The target is a YheU family protein from Ferrimonas, with the sequence: MLIDYATLKSTLDPDTLNNLCREFLIRQIGDEGFDHTDSAGLADGITKVQLALARGELVVEYSEAEESVAIRRREELVSLDQNGSCPV

The starting antibody Fv, numbered sequentially along each chain, is: VH: EVQLVESGGGLVQPGGSLRLSCATSGYTISMYWNHWMRQAPGKGLEWVAGIFRAFGQISYADSVKGRFTISVDKSKNTLYLQMNSLRAEDTAVYYCARLELLGPIGIEGYIDVWGQGTLVTVSS VL: DIQMTQSPSSLSASVGDRVTITCRASQDITNLLNWYQQKPGKAPKLLIYYADSLKSGVPSRFSGSGSGTDYTLTISSLQPEDFATYYCQQTLYGKLTFGAGTKVEIK

Structure prediction before any mutation:
């Protein structure tokens, strides 16, 4: 289930939203990540993730199977790209 | 249909504890803000706590921080409010409620479903 | 924390009167402002959401306006069933702050 970014930005506190973005970055770099101790580089990366979310290049998806949310790239959802909302 | 049913209210002495339950059905509890509100007799509405489990976000009103704990058991579709160190000013009807977030145009939420409430009386 | 100042705390009015209730937020809440009506012994009922959007089934005599920190509920011609208590509520960051309420009484 896809979640509208504008809604999330207004309903989640900024720290929660930043943590979601941080988790995405860490998974993109891997556990052996370079420069993750560089706080300025991480803050810049979080900002870029938020801009990509605002532009719709990244989306937030809830997985019922994993009972969790994750940031996904829009192109990864081509096979899952269906109707908008799923009420219930 | 979305339903919320509160239970667990009662009479308790100051300093005591009580756990409220809110049985939910008709929606994925983790994907919505779930809130506890209260209304003291003859007084206005007061927000107590909220949880958005899918994002791990929990918020409390200042008046209850450190004394109350909100939680969700999604296997039972149940919202809880653990109330400790109860005071006379905690006497109220407690409501659970869901905040509607996912409207057709992404408009921010409003409370669209309320329970019937459960009375908590804190008295010597 | 966001504080909501609602005024007046009460008012007396006659059927047919125009009634105006205001809420002021301690910071910009970006139109994340709802209005509820509550009658004694009943759960609150949503009237207006997102500052100015009328909930389906609510009479058109109710309207909402405002932006930023200042918001208004207007009842254009008060009806007998409109005597109730009205609350504003903000929802920014999932913290639900209610105004103190405005009791509308029959004159």
């Amino acid at each position: 289930m896809l979640i509208d970014y504008a809604t999330l930005k207004s309903t989640l506190d900024p720290d929660t939203l930043n943590n979601l973005c941080r988790e995405f970055l860490i998974r993109q770099i891997g556990d052996e990540g370079f420069d993750h101790t560089d706080s300025a580089g991480l803050a810049d990366g979080i900002t870029k993730v938020q801009l990509a979310l605002a532009r719709g290049e990244l989306v937030v998806e809830y997985s019922e199977a994993e009972e969790s949310v994750a940031i996904r790239r829009r192109e990864e959802l081509v096979s899952l790209d269906q109707n908008g909302s799923c009420p219930v | 249909e979305v339903q919320l049913v509160e239970s667990g209210g009662g009479l308790v002495q100051p300093g005591g504890s009580l756990r409220l339950s809110c049985a939910t059905s008709g929606y994925t509890i983790s994907m919505y803000w779930n809130h506890w509100m209260r209304q003291a007799p003859g007084k206005g509405l007061e927000w107590v706590a909220g949880i958005f489990r899918a994002f791990g976000q929990i918020s409390y009103a200042d008046s209850v921080k450190g004394r109350f704990t909100i939680s969700v058991d999604k296997s039972k579709n149940t919202l809880y409010l653990q109330m400790n160190s109860l005071r006379a000013e905690d006497t109220a009807v407690y409501y659970c409620a869901r905040l509607e977030l996912l409207g057709p145009i992404g408009i921010e939420g409003y409370i669209d479903v309320w329970g019937q409430g459960t009375l908590v009386t804190v008295s010597s | 924390d966001i504080q909501m100042t609602q005024s007046p705390s009460s008012l007396s009015a006659s059927v047919g009167d125009r009634v105006t209730i205001t809420c002021r937020a301690s910071q910009d809440i970006t139109n994340l402002l709802n209005w509820y009506q509550q009658k004694p012994g009943k759960a609150p009922k949503l009237l207006i959401y997102y500052a100015d959007s009328l909930k389906s089934g609510v009479p058109s005599r109710f309207s909402g306006s405002g932006s930023g920190t200042d918001y208004t509920l207007t009842i254009s011609s008060l009806q007998p069933e409109d005597f109730a208590t009205y609350y504003c509520q903000q929802t920014l960051y999932g913290k639900l702050t209610f105004g103190a309420g405005t009791k509308v009484e029959i004159k």

All structures and binding outcomes here are computed predictions, not measurements.

We need a binder at least as good as the starting one. Does heavy-chain Gly56→Arg clear that bar? Yes, it is predicted to roughly match it. Neither glycine nor arginine makes a lasting contact with the target from this spot in CDR-H2. With nothing gained, the starting design remains the parent sequence, the best so far and the base for the next round.

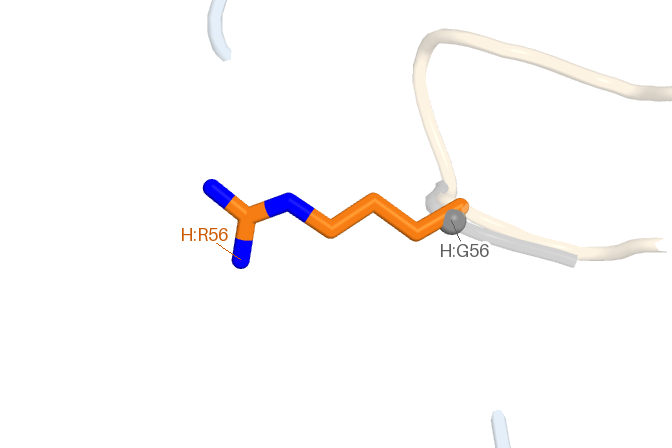
Heavy-chain Gly56→Arg, with old in gray and new in orange; target residues, blue in other close-ups, are too distant to appear. In every panel, a dashed line is a polar contact in that particular model; a bond that most other predictions lack is treated as absent in the text.

Does heavy-chain Leu101→Ile with light-chain Tyr93→Lys improve or worsen binding? It greatly worsens predicted binding. In the parent sequence, Leu101 in CDR-H3 only grazes target Thr7 and Thr11, while Tyr93 in CDR-L3 lies against target Asp13 and Pro14 and shares a backbone hydrogen bond with target Ser10. The variant cannot be placed reliably on the target. Losing the aromatic ring may be the cause, but this round cannot separate the edits, and both are dropped.

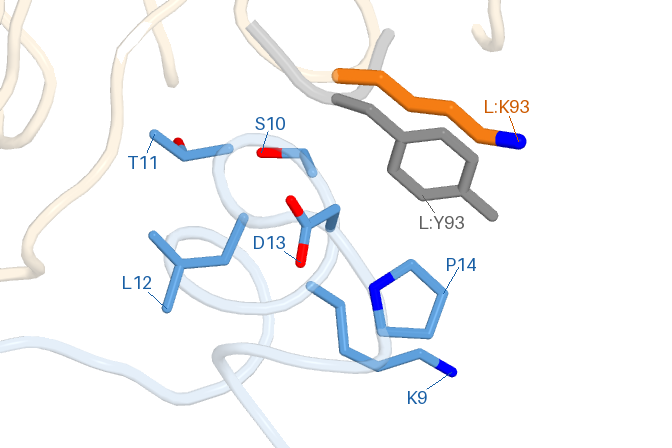
Light-chain Tyr93→Lys beside the target stretch from Lys9 to Pro14.

Could heavy-chain Met31→Phe boost affinity for the target? No, it is predicted to reduce it sharply. Met31 in CDR-H1 rests against target Ile3 and Tyr62, whereas the phenylalanine variant has no convincing docked arrangement. A rigid ring may fit poorly where a flexible chain can adapt, and methionine stays.

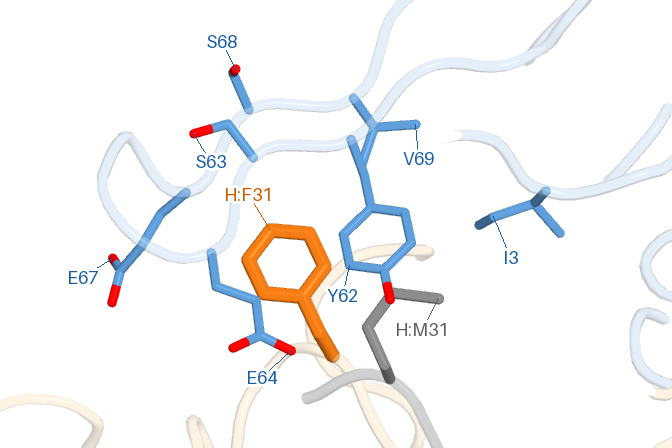
Heavy-chain Met31→Phe with target Ile3, Tyr62, Glu64 and their neighbors.

Could heavy-chain Thr28→Lys and Ile105→Asp, with light-chain Ile29→Val, give a tighter hold? Yes, the modelled hold is tighter, and all three enter the parent sequence. Thr28 in CDR-H1 only brushes target Glu64. Lysine lies along target Glu64 and Glu67, hydrogen-bonds to the former through its backbone and forms a salt bridge with the latter. The other edited positions make no steady target contact before or after.

Heavy-chain Met31 also gains a backbone hydrogen bond to target Tyr62 and contact with target Glu64 and Ser68, while heavy-chain Trp33 and Phe55 give up some packing. A positive charge meeting an acidic loop plausibly explains the gain, though the lysine is not tested alone.

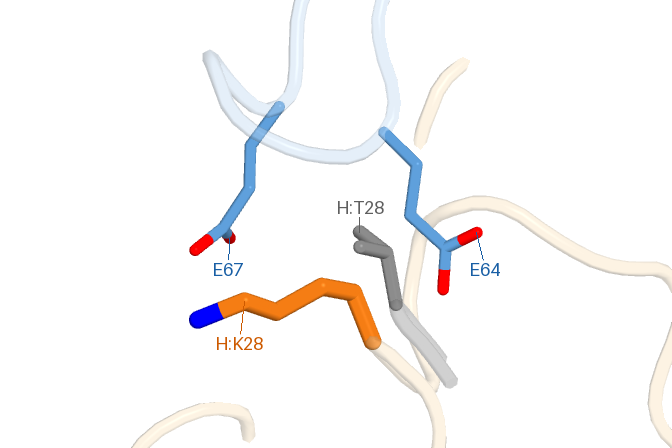
Heavy-chain Thr28→Lys near target Glu64 and Glu67, with the old binder laid onto the new pose.

What is the best estimate for heavy-chain Phe55→Glu and Leu101→Met with light-chain Leu32→Phe: stronger, weaker or preserved binding? Much weaker, by this prediction, so none is kept. In the parent sequence, Phe55 in CDR-H2 sits against target Leu8, Leu12 and Val69. Heavy-chain Leu101 meets target Thr7 and Thr11, and Leu32 in CDR-L1 meets target Ser10. The variant yields no dependable complex. Putting a charge on a hydrophobic patch is a likely cost, though the other edits may contribute.

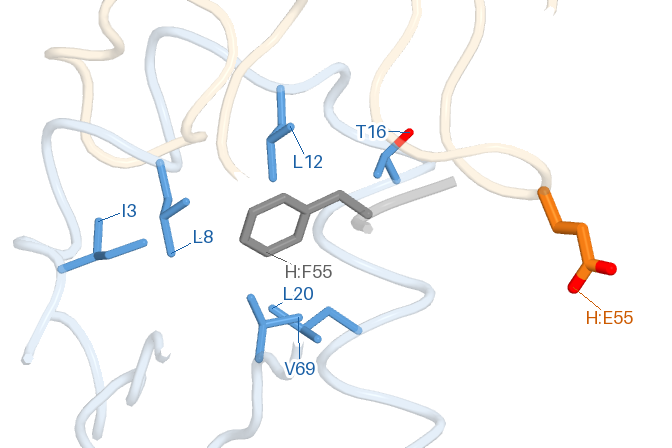
Heavy-chain Phe55→Glu laid onto the parent pose, among target Ile3, Leu8, Leu12, Leu20 and Val69.

Should we worry that heavy-chain Phe55→Tyr, Leu102→Asp and Ile107→Phe might wreck binding? Yes, binding is predicted to worsen greatly, and the parent sequence stands. Before the edits, Phe55 occupies the hydrophobic patch, while in CDR-H3 Leu102 touches target Met1 and Ile3 and Ile107 skims target Thr7. Afterward the binder's position is uncertain. Both the hydroxyl and the carboxylate bring polarity to greasy surfaces, so either could be at fault, as could the added ring.

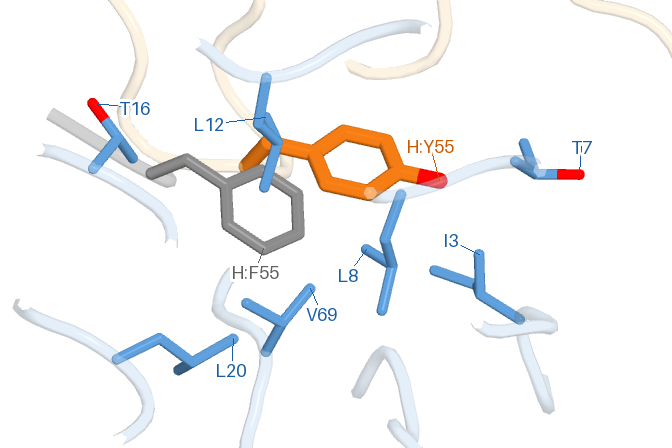
Heavy-chain Phe55→Tyr with target Leu8, Leu12, Thr16, Leu20 and Val69.

Is heavy-chain Leu101→Ile alone at least as good as the parent sequence? Yes, it is predicted to surpass it, and it is carried forward. Leucine lies against target Thr7 and Thr11, whereas isoleucine only grazes target Tyr62. Meanwhile, target Ile3 gains contact with heavy-chain Phe55 and loses it with heavy-chain Leu102. These small shifts do not clearly explain the gain. The result does cast suspicion on light-chain Tyr93→Lys in the earlier pairing, although the parent sequence has since changed.

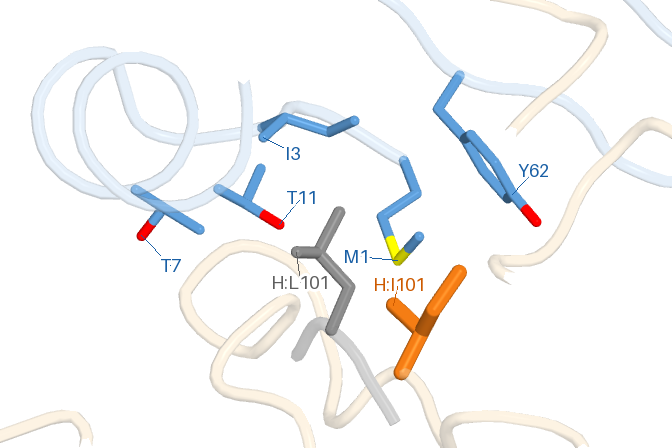
Heavy-chain Leu101→Ile with target Met1, Ile3, Thr7, Thr11 and Tyr62.

On this updated parent sequence, does heavy-chain Met31→Phe improve or worsen binding? It severely worsens predicted binding and is discarded. Methionine now fits against target Tyr62, Glu64, Glu67 and Ser68, with its backbone hydrogen-bonded to Tyr62. Phenylalanine again leaves no trustworthy placement, reinforcing the idea that this site suits a slender, flexible side chain.

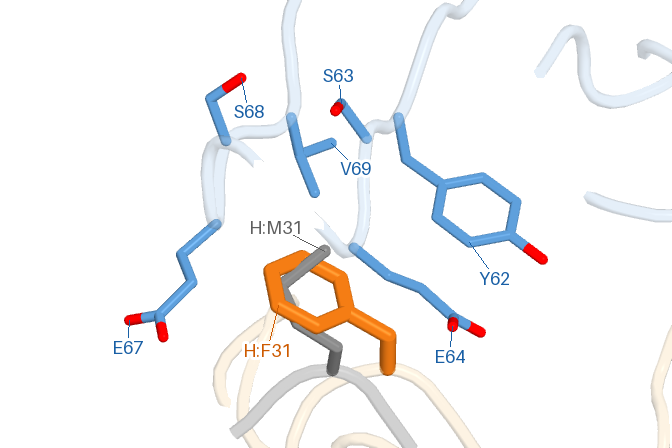
Heavy-chain Met31→Phe beside target Tyr62, Glu64, Glu67 and Ser68.

Could heavy-chain Ala54→Leu boost affinity? No, expected affinity falls steeply, so alanine stays. Its methyl group in CDR-H2 touches target Val69, and with leucine no clear binding arrangement emerges. The extra bulk is probably hard to accommodate without disturbing the surrounding interface.

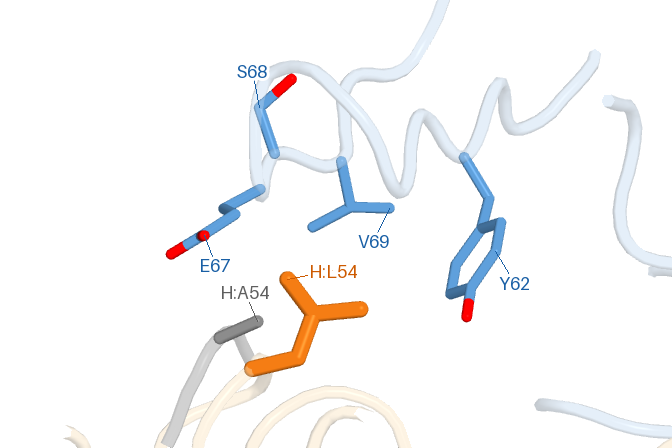
Heavy-chain Ala54→Leu with target Tyr62, Glu67, Ser68 and Val69.

Could heavy-chain Trp33→Phe, Phe52→Leu and Ala54→Leu together tighten the hold? No, the predicted hold is looser, and the edits are set aside. At heavy-chain position 33, phenylalanine touches target Thr11 but lacks the ring NH that lets tryptophan hydrogen-bond to it. Position 52 trades a glancing contact with target Tyr62 for one with Leu12. Leucine at 54 reaches target Tyr62 and Ser68 as well as Val69.

The binder shifts, gaining hydrogen bonds to target Thr7 and Thr11, but heavy-chain Lys28 loses its hydrogen bond and packing at the acidic loop. The new contacts apparently do not repay the losses.

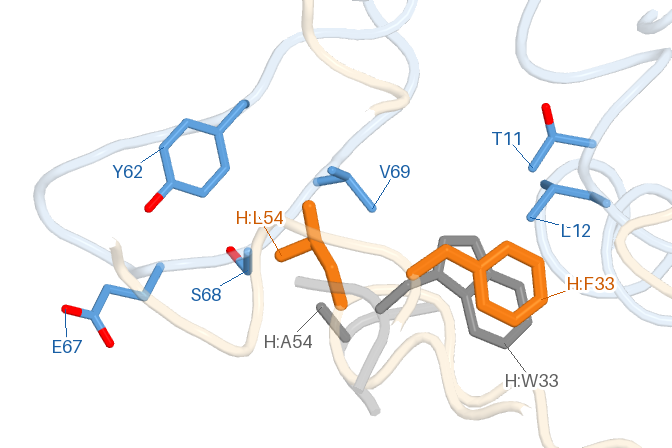
Heavy-chain Ala54→Leu and Trp33→Phe with target Thr11, Leu12, Tyr62, Ser68 and Val69.

Would you estimate that heavy-chain Phe55→Leu strengthens, weakens or preserves binding? It weakens it greatly, by the computed estimate, so phenylalanine is retained. The ring nestles among target Ile3, Leu8, Leu12, Leu20 and Val69, while the leucine variant finds no reliable fit. Since leucine is also nonpolar, hydrophobicity alone seems insufficient: the ring's size and flat shape probably matter.

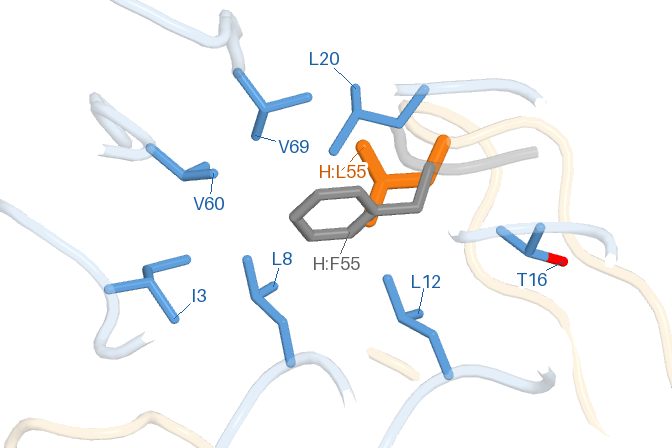
Heavy-chain Phe55→Leu laid onto the parent pose, with target Ile3, Leu8, Leu12, Leu20 and Val69.

Is there reason to fear that heavy-chain Phe55→Tyr with Gly103→Phe might spoil binding? Yes, it is predicted to become far worse, and neither edit is kept. Phe55 fills the hydrophobic patch in the parent sequence, and Gly103 in CDR-H3 has no stable target contact. The variant's docking is unresolved. Burying a hydroxyl may be costly, but replacing glycine could also reshape its loop.

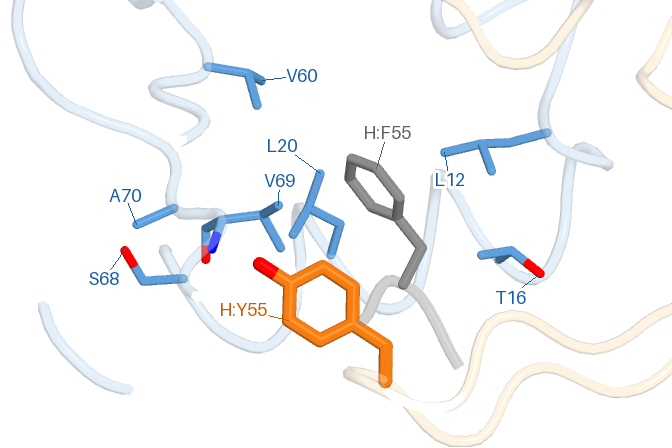
Heavy-chain Phe55→Tyr laid onto the parent pose, near target Leu12, Thr16, Leu20, Val60 and Val69.

Does heavy-chain Met31→Arg with light-chain Leu32→Gln meet the bar set by the parent sequence? No, it is predicted to fall short and is not adopted. Glutamine replaces leucine's packing against target Ser10 with a hydrogen bond. Arginine touches target Met1 and Tyr62 but gives up methionine's backbone hydrogen bond and its fit against target Glu64, Glu67 and Ser68. Heavy-chain Lys28 also loses its packing and hydrogen bond there. Another positive charge near the acidic loop seems a poor substitute for a close fit.

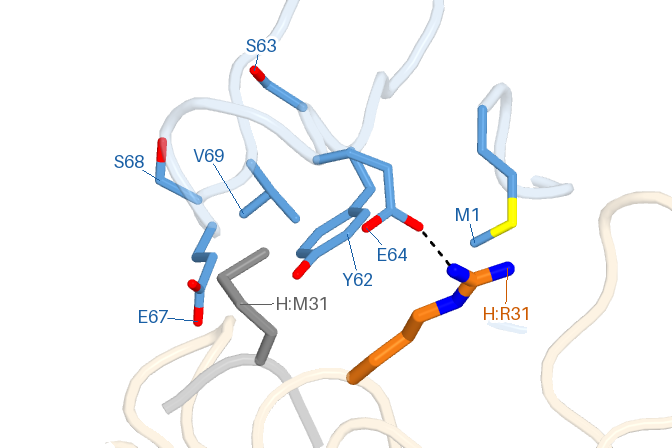
Heavy-chain Met31→Arg with target Met1, Tyr62, Glu64, Glu67 and Ser68.

Can you tell whether heavy-chain Phe55→Asn with Gly103→Tyr improves or worsens binding? It worsens modelled binding by a wide margin, leaving the parent sequence unchanged. The edits replace the ring in the hydrophobic patch and a glycine with no regular target partner, and no credible complex results. Small, polar asparagine is probably ill suited to the target's leucines, though its effect cannot be separated from the tyrosine's.

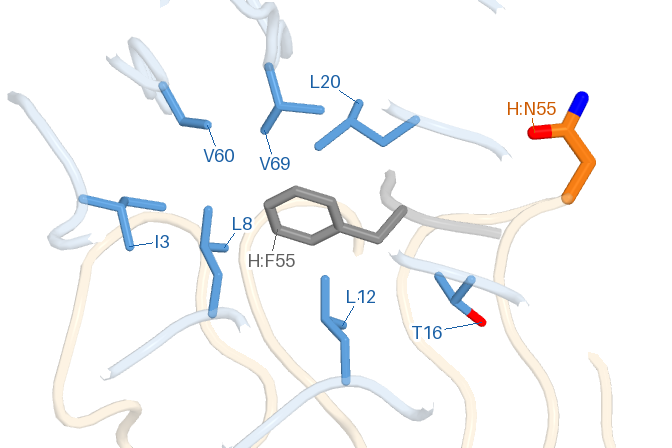
Heavy-chain Phe55→Asn laid onto the parent pose, among target Ile3, Leu8, Leu12, Leu20 and Val69.

Could light-chain Leu92→Asn and Gly94→Ser boost affinity? No, a large drop is predicted, and both are rejected. In CDR-L3, Leu92 leans on target Ser10, and Gly94 forms a backbone-to-backbone hydrogen bond with target Thr11. The variant cannot be docked with any certainty. Serine may disfavor a backbone shape that glycine allows, or leucine's packing may be missed.

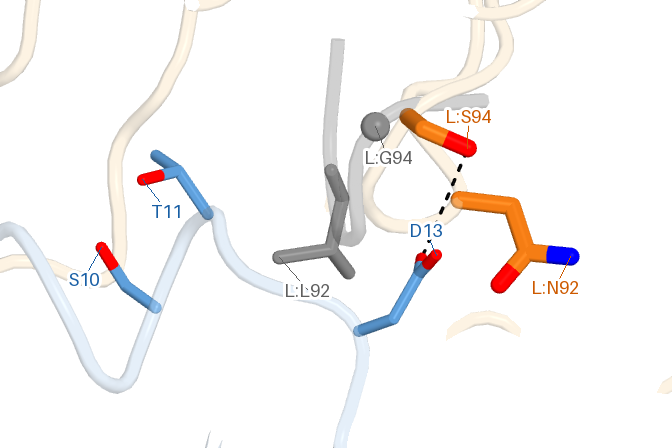
Light-chain Gly94→Ser and Leu92→Asn with target Ser10, Thr11 and Asp13.

Could heavy-chain Glu108→Pro with light-chain Leu32→Asn give a tighter hold? Yes, a tighter hold is predicted, and both join the parent sequence. Glu108 in CDR-H3 has no persistent target contact, while proline lightly touches target Thr7 and Ser10. Asparagine only skims target Ser10, where leucine packs more fully. Such faint contacts do not explain the gain. Proline may steady the loop, but neither edit is tested alone.

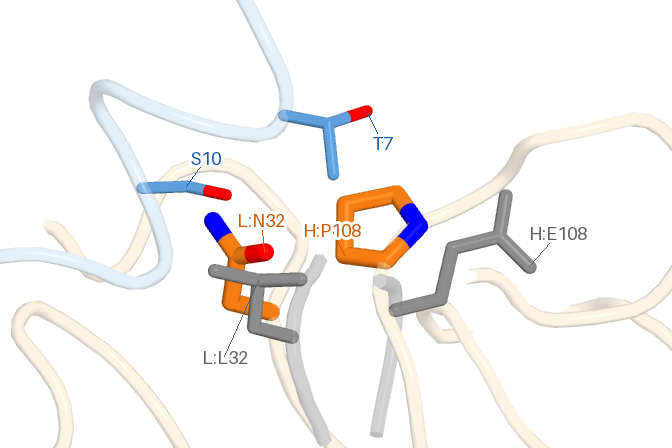
Heavy-chain Glu108→Pro and light-chain Leu32→Asn with target Thr7 and Ser10.

What is your estimate for heavy-chain Met31→Phe, Phe52→Leu and Ala54→Leu: do they strengthen, weaken or preserve binding? They weaken it greatly, by this prediction, and are dropped. Phenylalanine at 31 still meets target Tyr62, Glu64 and Glu67 but loses Ser68 and the backbone hydrogen bond. Position 52 remains marginal, and position 54 exchanges target Val69 for Ser68. Heavy-chain Lys28 again loses its packing and hydrogen bond, suggesting that added bulk nearby unsettles CDR-H1.

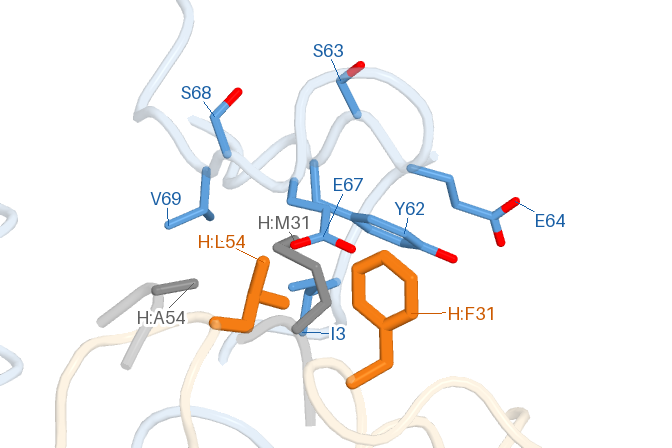
Heavy-chain Met31→Phe and Ala54→Leu with target Tyr62, Glu64, Glu67, Ser68 and Val69.

Should we worry that heavy-chain Phe55→His might wreck binding? Yes, predicted binding is far worse, so phenylalanine stays. Its contacts with target Ile3, Leu8, Leu12, Leu20 and Val69 give way to an uncertain placement. Histidine is aromatic but smaller and more polar, so a flat ring alone appears insufficient too.

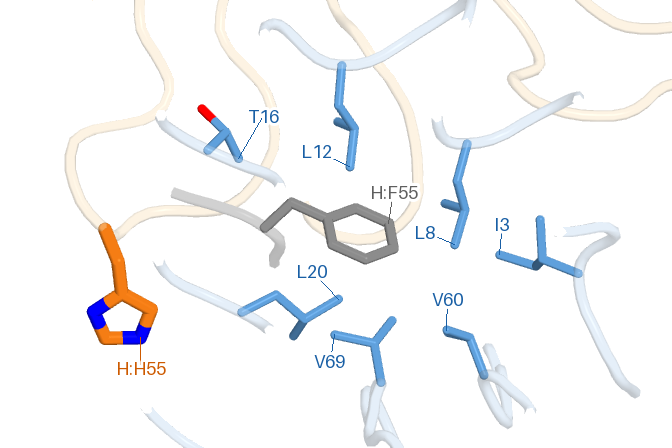
Heavy-chain Phe55→His laid onto the parent pose, with target Ile3, Leu8, Leu12, Leu20 and Val69.

The best design overall carries heavy-chain Thr28→Lys, Leu101→Ile, Ile105→Asp and Glu108→Pro, with light-chain Ile29→Val and Leu32→Asn. It is predicted to bind far better than the start, and its interface is modelled with moderate confidence. Its sequence is: VH: EVQLVESGGGLVQPGGSLRLSCATSGYKISMYWNHWMRQAPGKGLEWVAGIFRAFGQISYADSVKGRFTISVDKSKNTLYLQMNSLRAEDTAVYYCARLEILGPDGIPGYIDVWGQGTLVTVSS VL: DIQMTQSPSSLSASVGDRVTITCRASQDVTNNLNWYQQKPGKAPKLLIYYADSLKSGVPSRFSGSGSGTDYTLTISSLQPEDFATYYCQQTLYGKLTFGAGTKVEIK

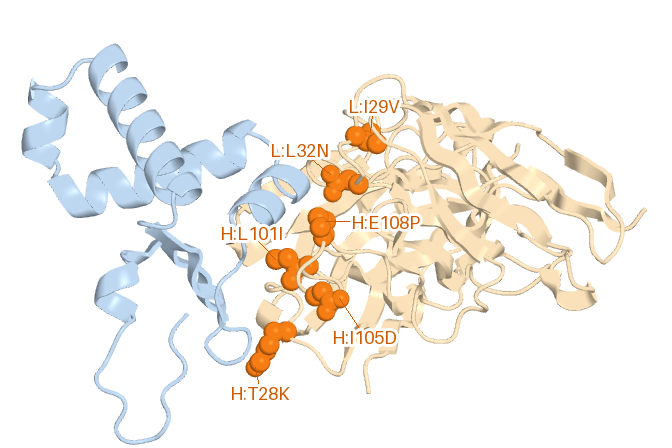
The final complex, with the target in pale blue, the binder in pale orange and side chains that differ from the start as orange spheres.

For this target, the predictions favor a large, nonpolar ring, heavy-chain Phe55, on the patch formed by target Ile3, Leu8, Leu12, Leu20 and Val69, with small heavy-chain Ala54 beside it. Along target Tyr62 to Ser68, they favor flexible heavy-chain Met31 and positive heavy-chain Lys28. There, heavy-chain Tyr32 also hydrogen-bonds to target Glu64, and heavy-chain framework Lys74 forms a salt bridge with target Glu67.

Along target Ser10 to Thr16, the favored design makes hydrogen bonds through heavy-chain Trp33 and Gln57 and the backbones of light-chain Tyr93 and Gly94, with nonpolar support from light-chain Leu92. In CDR-H3, Leu102 rests on target Thr7, isoleucine is preferred to leucine at 101, and proline at 108 is favored in combination with light-chain Asn32.

The predictions argue against smaller or more polar residues at heavy-chain 55, bulkier ones at heavy-chain 31 and 54, and changes that loosen heavy-chain Lys28 from the acidic loop. More tentatively, since those edits come only in combination, they also favor leaving light-chain 92 to 94 alone.